# Shaping a minibinder against YlxQ

The target is YlxQ, a putative ribosomal protein from Bacillota, and the sequence shown may be one domain of it.

Target: MTPNKILSLLGMAQKAGKISGGAFQVEQSVKSKKARLVIISEDMSERSAKQYKDMCSYHKVPLVKYGDMESLGHAIGKEYRAAVAVNDAGFAESLLKLINASDNGGSRING

Starting 70-residue binder: SLVKYFKNYMRKELREAKKLKGKVSVEDLMKLYDEYMNMYDILKELGEDLKELKEVKKEIEEFIKEAKSQ

Modelled complex:
């Protein structure tokens, strides 16, 4: 099971209205400069993951792989989500800190 | 800040629970307390200043005491 802390904090960010979930919403968040962190599921295809990597690198938004589609979706009160954008710097920084400290469940792809 | 977002969220939840005084079960209040403690521990691990959260903790604990005695 994925660490409870990362998914719990993601859930709090959702309750605070700071999450965009899904491919279209994440793309819009990144391009409109709202996104401060993008999380993509580890079970995402390599082709899709490269698209997110290229987009996030261009717009200078940190990108991490973490969890899977089911766990990411559940954390924000949905069934399945392959990608979420964190639209708040404080939540983004704290999530990155937790993910980087875990070493087991996620990795930063850019930045 | 994360602490301010969490404090405001918990105060809102506690305010809503107090509006239902007498109709809110002890079990529901214990769930609220569990949610608080889970996030409190996360924020502590992140090194946040938790001073503002200690008052919220006391408020929840007092409400639970009142609910158990009624």
């Amino acid at each position: 099971m994925t660490p409870n802390k990362i998914l719990s904090l993601l859930g709090m960010a959702q309750k605070a209205g700071k999450i965009s979930g899904g491919a279209f919403q994440v793309e819009q968040s990144v391009k409109s400069k709202k996104a401060r962190l993008v999380i993509i599921s580890e079970d995402m295809s390599e082709r899709s993951a490269k698209q997110y990597k290229d987009m996030c690198s261009y717009h200078k938004v940190p990108l991490v792989k973490y969890g899977d589609m089911e766990s990411l979706g559940h954390a924000i009160g949905k069934e399945y989500r392959a990608a979420v954008a964190v639209n708040d710097a404080g939540f983004a920084e704290s999530l990155l800190k937790l993910i980087n400290a875990s070493d087991n469940g996620g990795s930063r792809i850019n930045g | 800040s994360l602490v301010k977002y969490f404090k405001n969220y918990m105060r809102k939840e506690l305010r809503e629970a107090k509006k239902l005084k007498g109709k809110v079960s002890v079990e529901d209040l214990m769930k609220l307390y569990d949610e608080y403690m889970n996030m409190y521990d996360i924020l502590k691990e992140l090194g946040e200043d938790l001073k503002e959260l200690k008052e919220v903790k006391k408020e929840i604990e007092e409400f639970i005491k009142e609910a158990k005695s009624q």

The target's site is mostly helical, combining hydrophobic Leu9, Met12, Ala16, Phe91 and Leu98 with Lys5, Lys15, Lys18 and Lys97. Every structure and binding effect described here is a computational prediction, not a measurement.

Each trial changes the reference, meaning the best binder so far. Changes carry forward only when a variant becomes the reference.

## The two contact helices

Q: Trial 1 makes Y5L + Y9N + E45D + L46E. Binder Tyr5 touches target Ala16, Lys18 and Phe91; Tyr9 meets target Lys15, Glu45 target Lys5, and Leu46 target Ser94, Lys97 and Leu98. What happens?

A: The variant scores below the reference and has no reliable pose. No single change can be blamed.

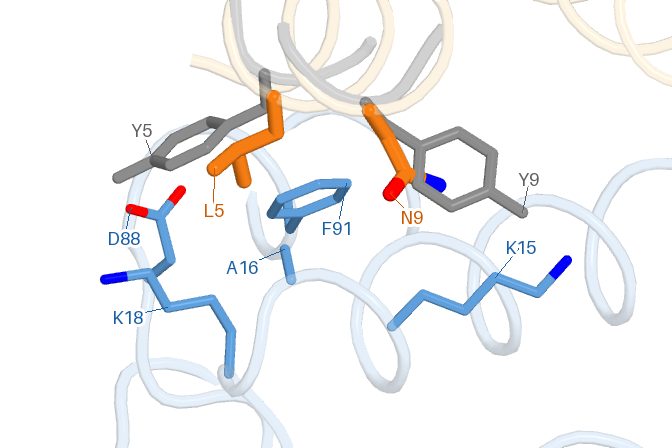
Y5L + Y9N overlaid on the reference pose near target Lys15, Ala16 and Phe91, with old side chains gray, new ones orange and target residues blue. Only one of the repeated predictions is pictured each time, with dashes for its possible hydrogen bonds; the text follows the consensus of the predictions, so the two can differ.

Q: What if trial 2 makes only Y5D, replacing the ring against target Ala16, Lys18 and Phe91?

A: This is expected to enhance affinity and becomes the reference. Asp5 still touches Ala16 and Phe91. An acid may suit the lysine-rich surroundings, although this model shows no salt bridge from it.

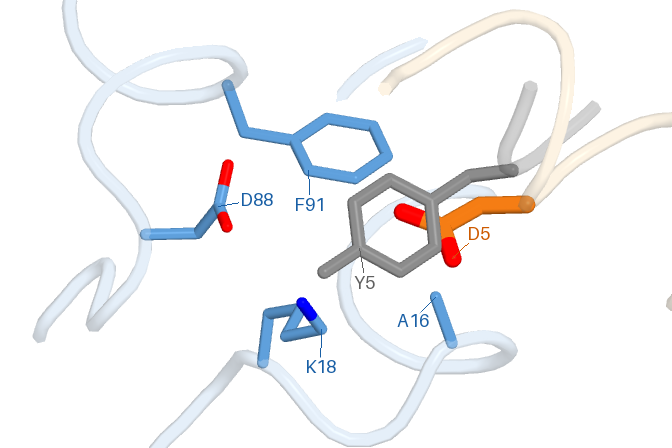
Y5D beside target Ala16, Lys18, Asp88 and Phe91.

## The end of helix 2

Q: Binder Leu46 now rests on target Ser94 and Leu98. How does L46N fare in trial 3?

A: It brings a large predicted loss and an uncertain pose. Asparagine is similar in size but polar, so it probably covers Leu98 poorly.

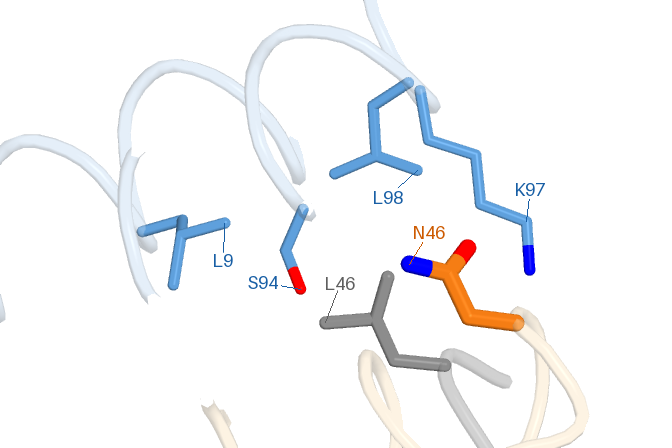
L46N near target Ser94, Lys97 and Leu98.

Q: Trial 4 makes I42F, where binder Ile42 lies against target Lys5. What does a ring do here?

A: It is predicted to be very damaging, and the binder cannot be placed with confidence. Both residues are hydrophobic, which suggests that shape matters here.

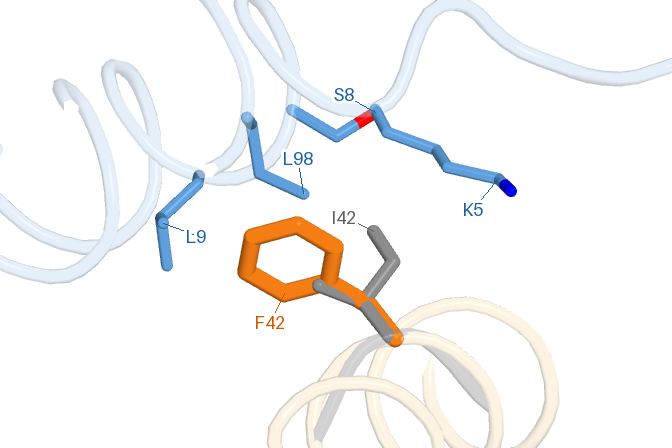
I42F overlaid on the reference pose near target Lys5, Ser8 and Leu9.

## Around target Phe91

Q: Trial 5 makes L2Y + N38H + M39L + L46K. Binder Leu2 touches target Gly90 and Phe91, Asn38 hydrogen-bonds to target Ser8, Met39 covers target Ser8, Leu9 and Met12, and Leu46 meets target Ser94 and Leu98. What follows?

A: The variant is far inferior by the score, with no dependable pose. Losing Leu46 is a plausible but unproven cause.

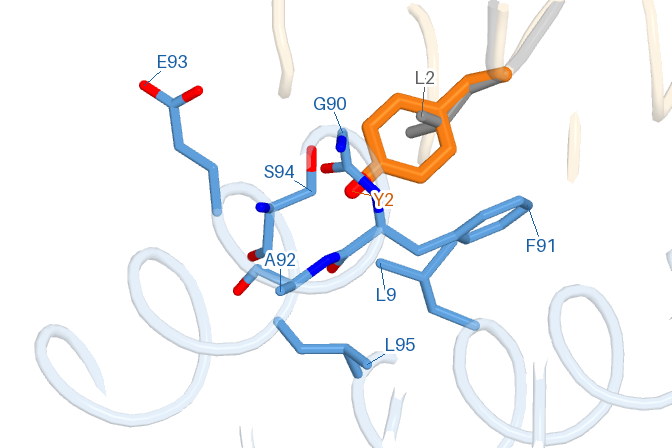
L2Y overlaid on the reference pose near target Gly90, Phe91 and Ser94.

Q: Trial 6 makes L2R, replacing the leucine on target Gly90 and Phe91. How does a long, charged chain compare?

A: It is expected to reduce affinity. Arg2 keeps both contacts and adds a hydrogen bond to target Ser94, which may not repay the cost of confining a flexible, charged group.

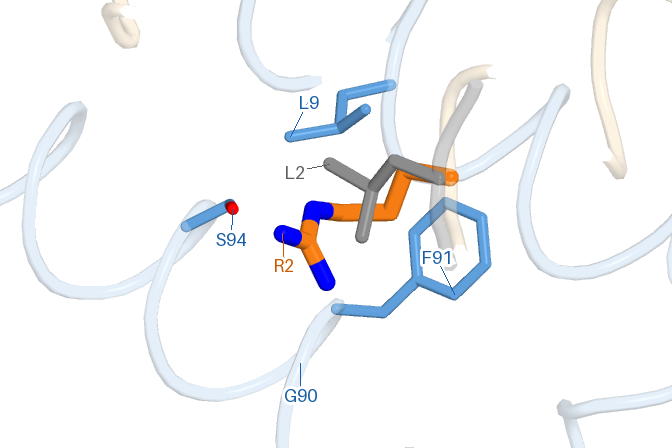
L2R beside target Gly90, Phe91 and Ser94.

Q: And what of L2P at that same contact, in trial 7?

A: A predicted gain makes it the reference. Pro2 keeps both contacts, and its compact ring may suit the flat surface at Gly90. The gain comes even though binder Tyr9 and Asn38 lose hydrogen bonds to target Lys15 and Ser8, and binder Asp5 nears the like-charged target Asp88.

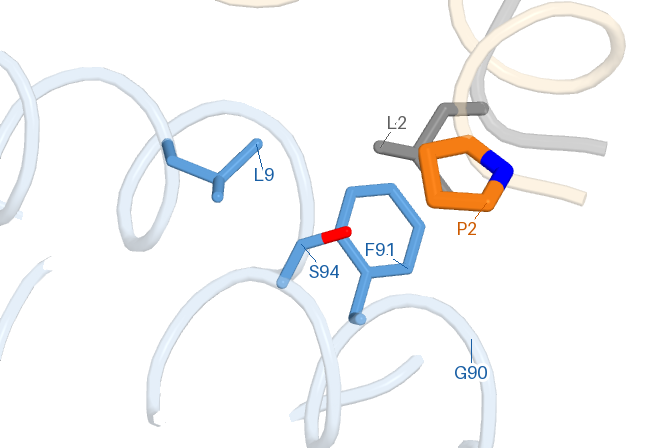
L2P beside target Gly90, Phe91 and Ser94.

## The rim and the central patch

Q: Trial 8 makes D5E + E45Y + E48F. Binder Asp5 touches target Ala16 and Phe91 and now pairs with Lys18, Glu45 salt-bridges target Lys5, and Glu48 grazes target Ser94. What is the result?

A: It scores above the reference and replaces it. Glu5 loses both the Lys18 bridge and the closeness to Asp88. Tyr45 trades its bridge for packing on target Leu98 alongside Lys5, while Phe48 remains peripheral. Less repulsion or more hydrophobic cover could be responsible.

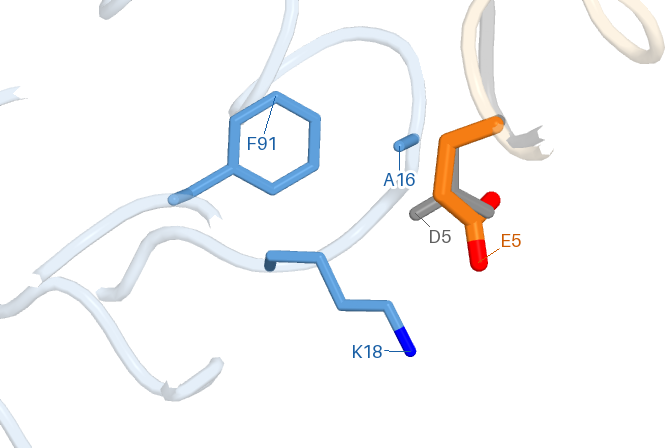
D5E near target Ala16, Lys18 and Phe91.

Q: Binder Leu43 has no consistent target contact, and Phe48 only brushes target Ser94. What does L43F + F48L do in trial 9?

A: The pair is predicted to be advantageous and becomes the reference. Phe43 just reaches target Leu9, and Leu48 still skims Ser94. Such faint contacts explain little.

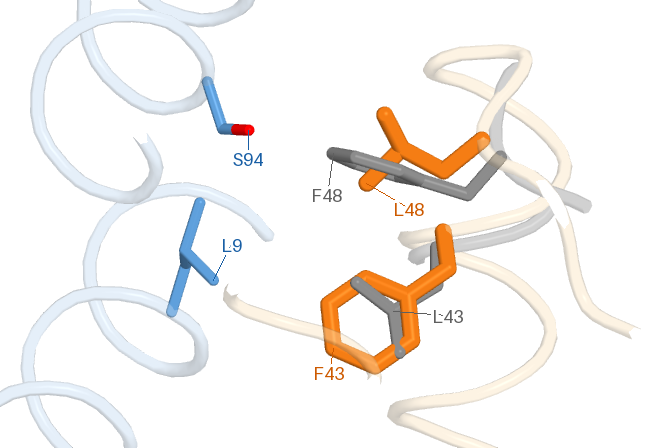
L43F + F48L near target Leu9 and Ser94.

Q: Trial 10 makes E5D + M39L + Y45E + K51S. Binder Glu5 touches target Ala16 and Phe91, Met39 covers target Ser8, Leu9 and Met12, Tyr45 meets target Lys5 and Leu98, and Lys51 has no lasting contact. Where does this land?

A: It is superior by the score and becomes the reference. Asp5 again nears target Asp88, Glu45 regains its salt bridge, Leu39 touches only Met12, and Ser51 stays clear. Binder Phe43 now settles on target Leu9, perhaps using room that Met39 vacated.

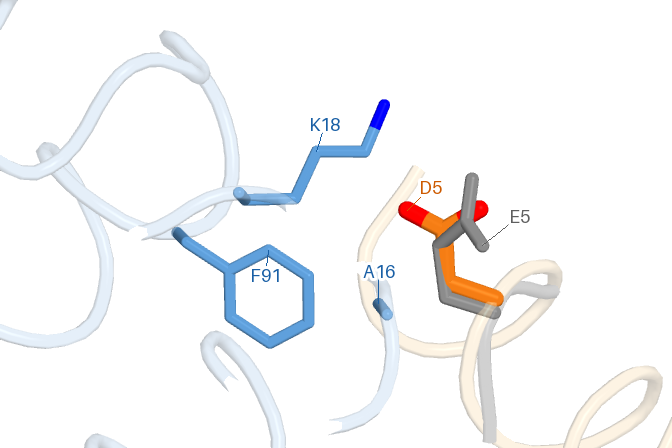
E5D near target Ala16, Lys18 and Phe91.

## Across the binding face and beyond

Q: Trial 11 makes P2L + D5A + V24I + L46F. Binder Pro2 and Asp5 share target Phe91, Val24 is off the interface, and Leu46 meets target Ser94, Lys97 and Leu98. How does it compare?

A: It scores far below the reference, without a trustworthy pose. Two earlier gains are removed and Leu46 is enlarged, and any of these could contribute.

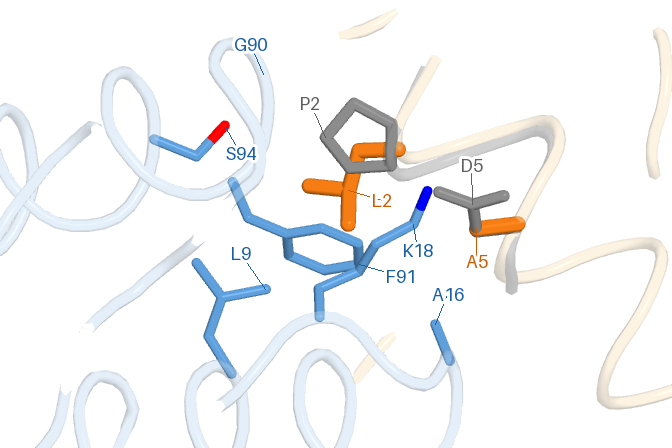
P2L + D5A overlaid on the reference pose near target Ala16, Gly90 and Phe91.

Q: Binder Tyr9 covers target Met12 and Lys15, Phe43 target Leu9, and Glu45 target Lys5. What comes of Y9K + F43Y + E45Y in trial 12?

A: The predicted loss is large and the pose unresolved. The new lysine may repel target Lys15, or the hydroxyl of Tyr43 may sit badly against Leu9.

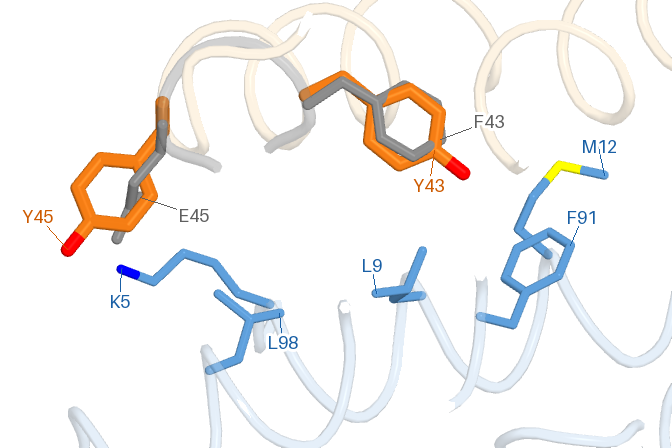
F43Y + E45Y overlaid on the reference pose near target Lys5, Leu9 and Leu98.

Q: Trial 13 makes P2V + Y9L + I42V + F43Y. The old residues touch target Gly90 and Phe91, Met12 and Lys15, Lys5, and Leu9, respectively. What is the effect?

A: It is expected to reduce affinity sharply, and no convincing pose emerges. F43Y is again a suspect, though it is never tested alone.

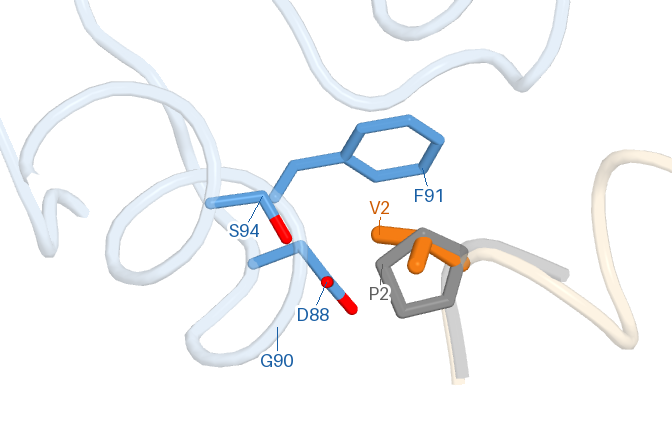
P2V overlaid on the reference pose near target Gly90 and Phe91.

Q: Binder Lys65, on helix 3, makes no regular target contact. Does K65E matter in trial 14?

A: It is predicted to be tolerated, scoring about level, and the reference stays. Glu65 also sits clear of the target, probably too far away for its charge to count.

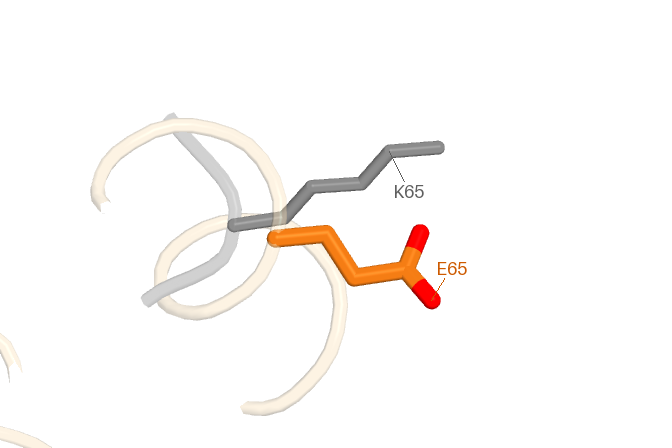
K65E, with no target residue close enough to draw.

Q: Trial 15 makes E35D + I42E + E45D + L46V. Binder Glu35 salt-bridges target Lys15, Ile42 and Glu45 meet target Lys5, and Leu46 touches target Ser94, Lys97 and Leu98. What happens?

A: The set is predicted to be very damaging, leaving the pose in doubt. An added acid apparently cannot offset altered packing and shortened salt-bridge partners.

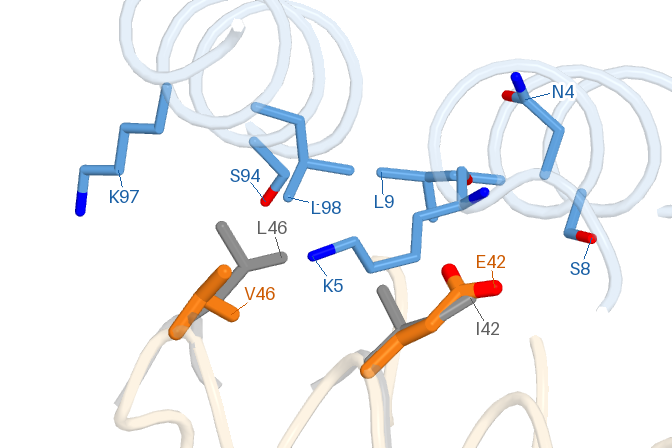
I42E + L46V overlaid on the reference pose near target Lys5, Ser94 and Leu98.

Q: Trial 16 makes P2V + Y9L + E35Y + E45D. Binder Pro2 touches target Gly90 and Phe91, Tyr9 covers target Met12 and Lys15, and Glu35 and Glu45 bridge to target Lys15 and Lys5. How does it fare?

A: It is inferior by the score. Val2 loses Gly90, Leu9 of the binder adds target Ala16, Tyr35 hydrogen-bonds to the Met12 backbone, and Asp45 hardly reaches Lys5. Losing both salt bridges may outweigh the new contacts.

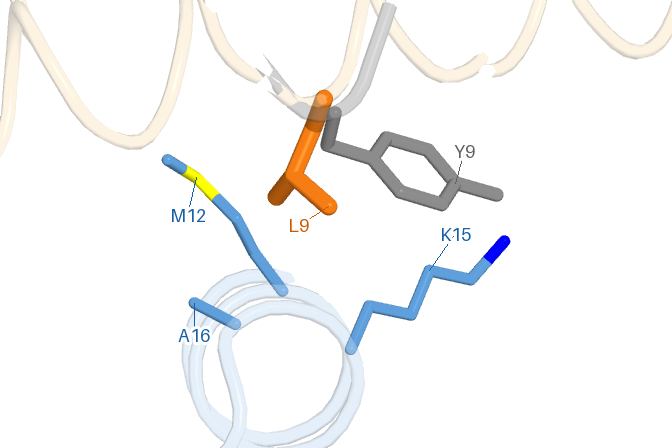
Y9L beside target Met12, Lys15 and Ala16.

Q: What does L20N do in trial 17, given that binder Leu20 has no stable target contact?

A: It is predicted to be neutral and is not kept. Asn20 also stays off the interface, while binder Asn38 loses a contact with target Pro3 at little apparent cost.

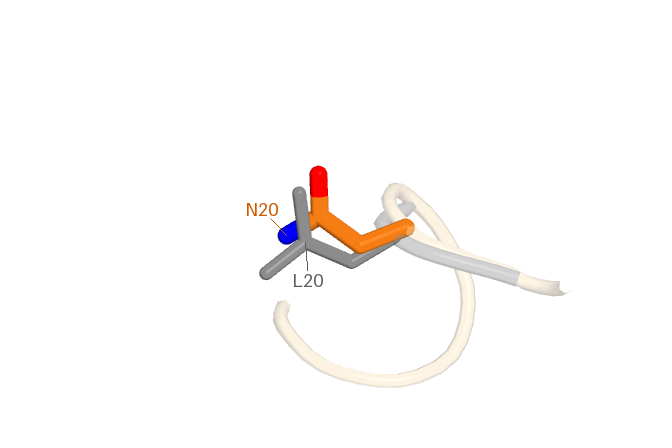
L20N, with no target residue within drawing range.

Q: Trial 18 makes I42Q + L46T, at the contacts with target Lys5 and with target Ser94, Lys97 and Leu98. How do polar side chains compare?

A: They score far below the reference and yield no credible pose. Lost hydrophobic packing is the likely reason.

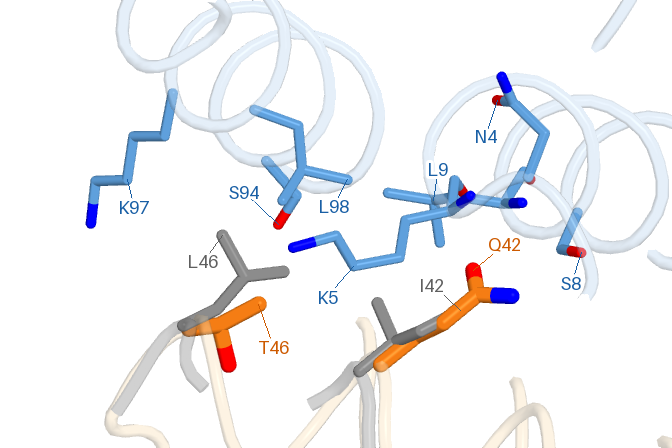
I42Q + L46T overlaid on the reference pose near target Lys5, Lys97 and Leu98.

Q: Trial 19 makes L20N + S25T + D28E + A67V, all at binder positions without persistent target contacts. What results?

A: A predicted gain makes this the reference. None of the new residues engages the target, so contacts do not explain it.

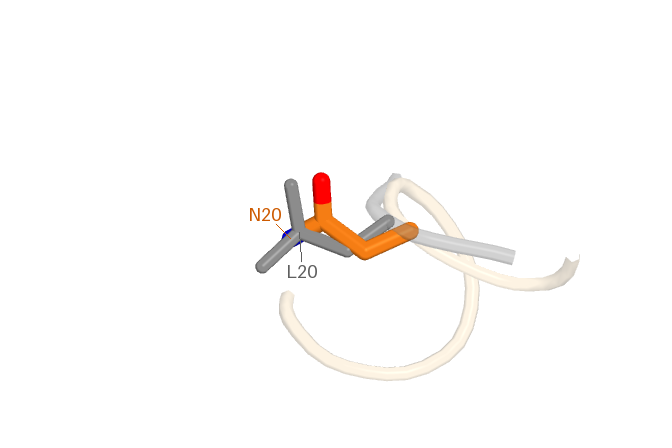
L20N, shown without target residues because none is nearby.

## What the target wants

The trial 19 design is the best overall. It scores far above the start and has a confidently predicted interface.

Final binder: SPVKDFKNYMRKELREAKKNKGKVTVEELMKLYDEYMNLYDIFKELGLDLSELKEVKKEIEEFIKEVKSQ

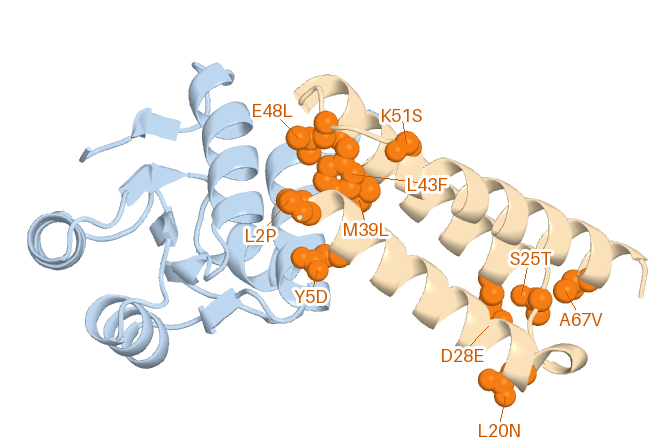
The final complex, with the target pale blue, the binder pale orange and side chains that differ from the start as orange spheres.

On helix 1, the predictions favor compact Pro2 against target Gly90 and Phe91, and an acid at position 5, near target Ala16 and Lys18. Binder Phe6 and Tyr9 cover target Met12, though neither is tested alone.

On helix 2, they favor hydrophobic Ile42 against target Lys5 and Leu46 against target Ser94, Lys97 and Leu98. Every variant altering either scores lower. Binder Leu39 and Phe43 cover target Leu9, and Asn38 hydrogen-bonds to target Ser8. Glu35 and Glu45 reach target Lys15 and Lys5, although tyrosine at 45 also appears in an improved design.

The predictions argue most directly against arginine at binder position 2, phenylalanine at 42 and asparagine at 46. Tyrosine at 43 and shorter acids at 35 and 45 also look unfavorable, but that evidence comes only from combined changes.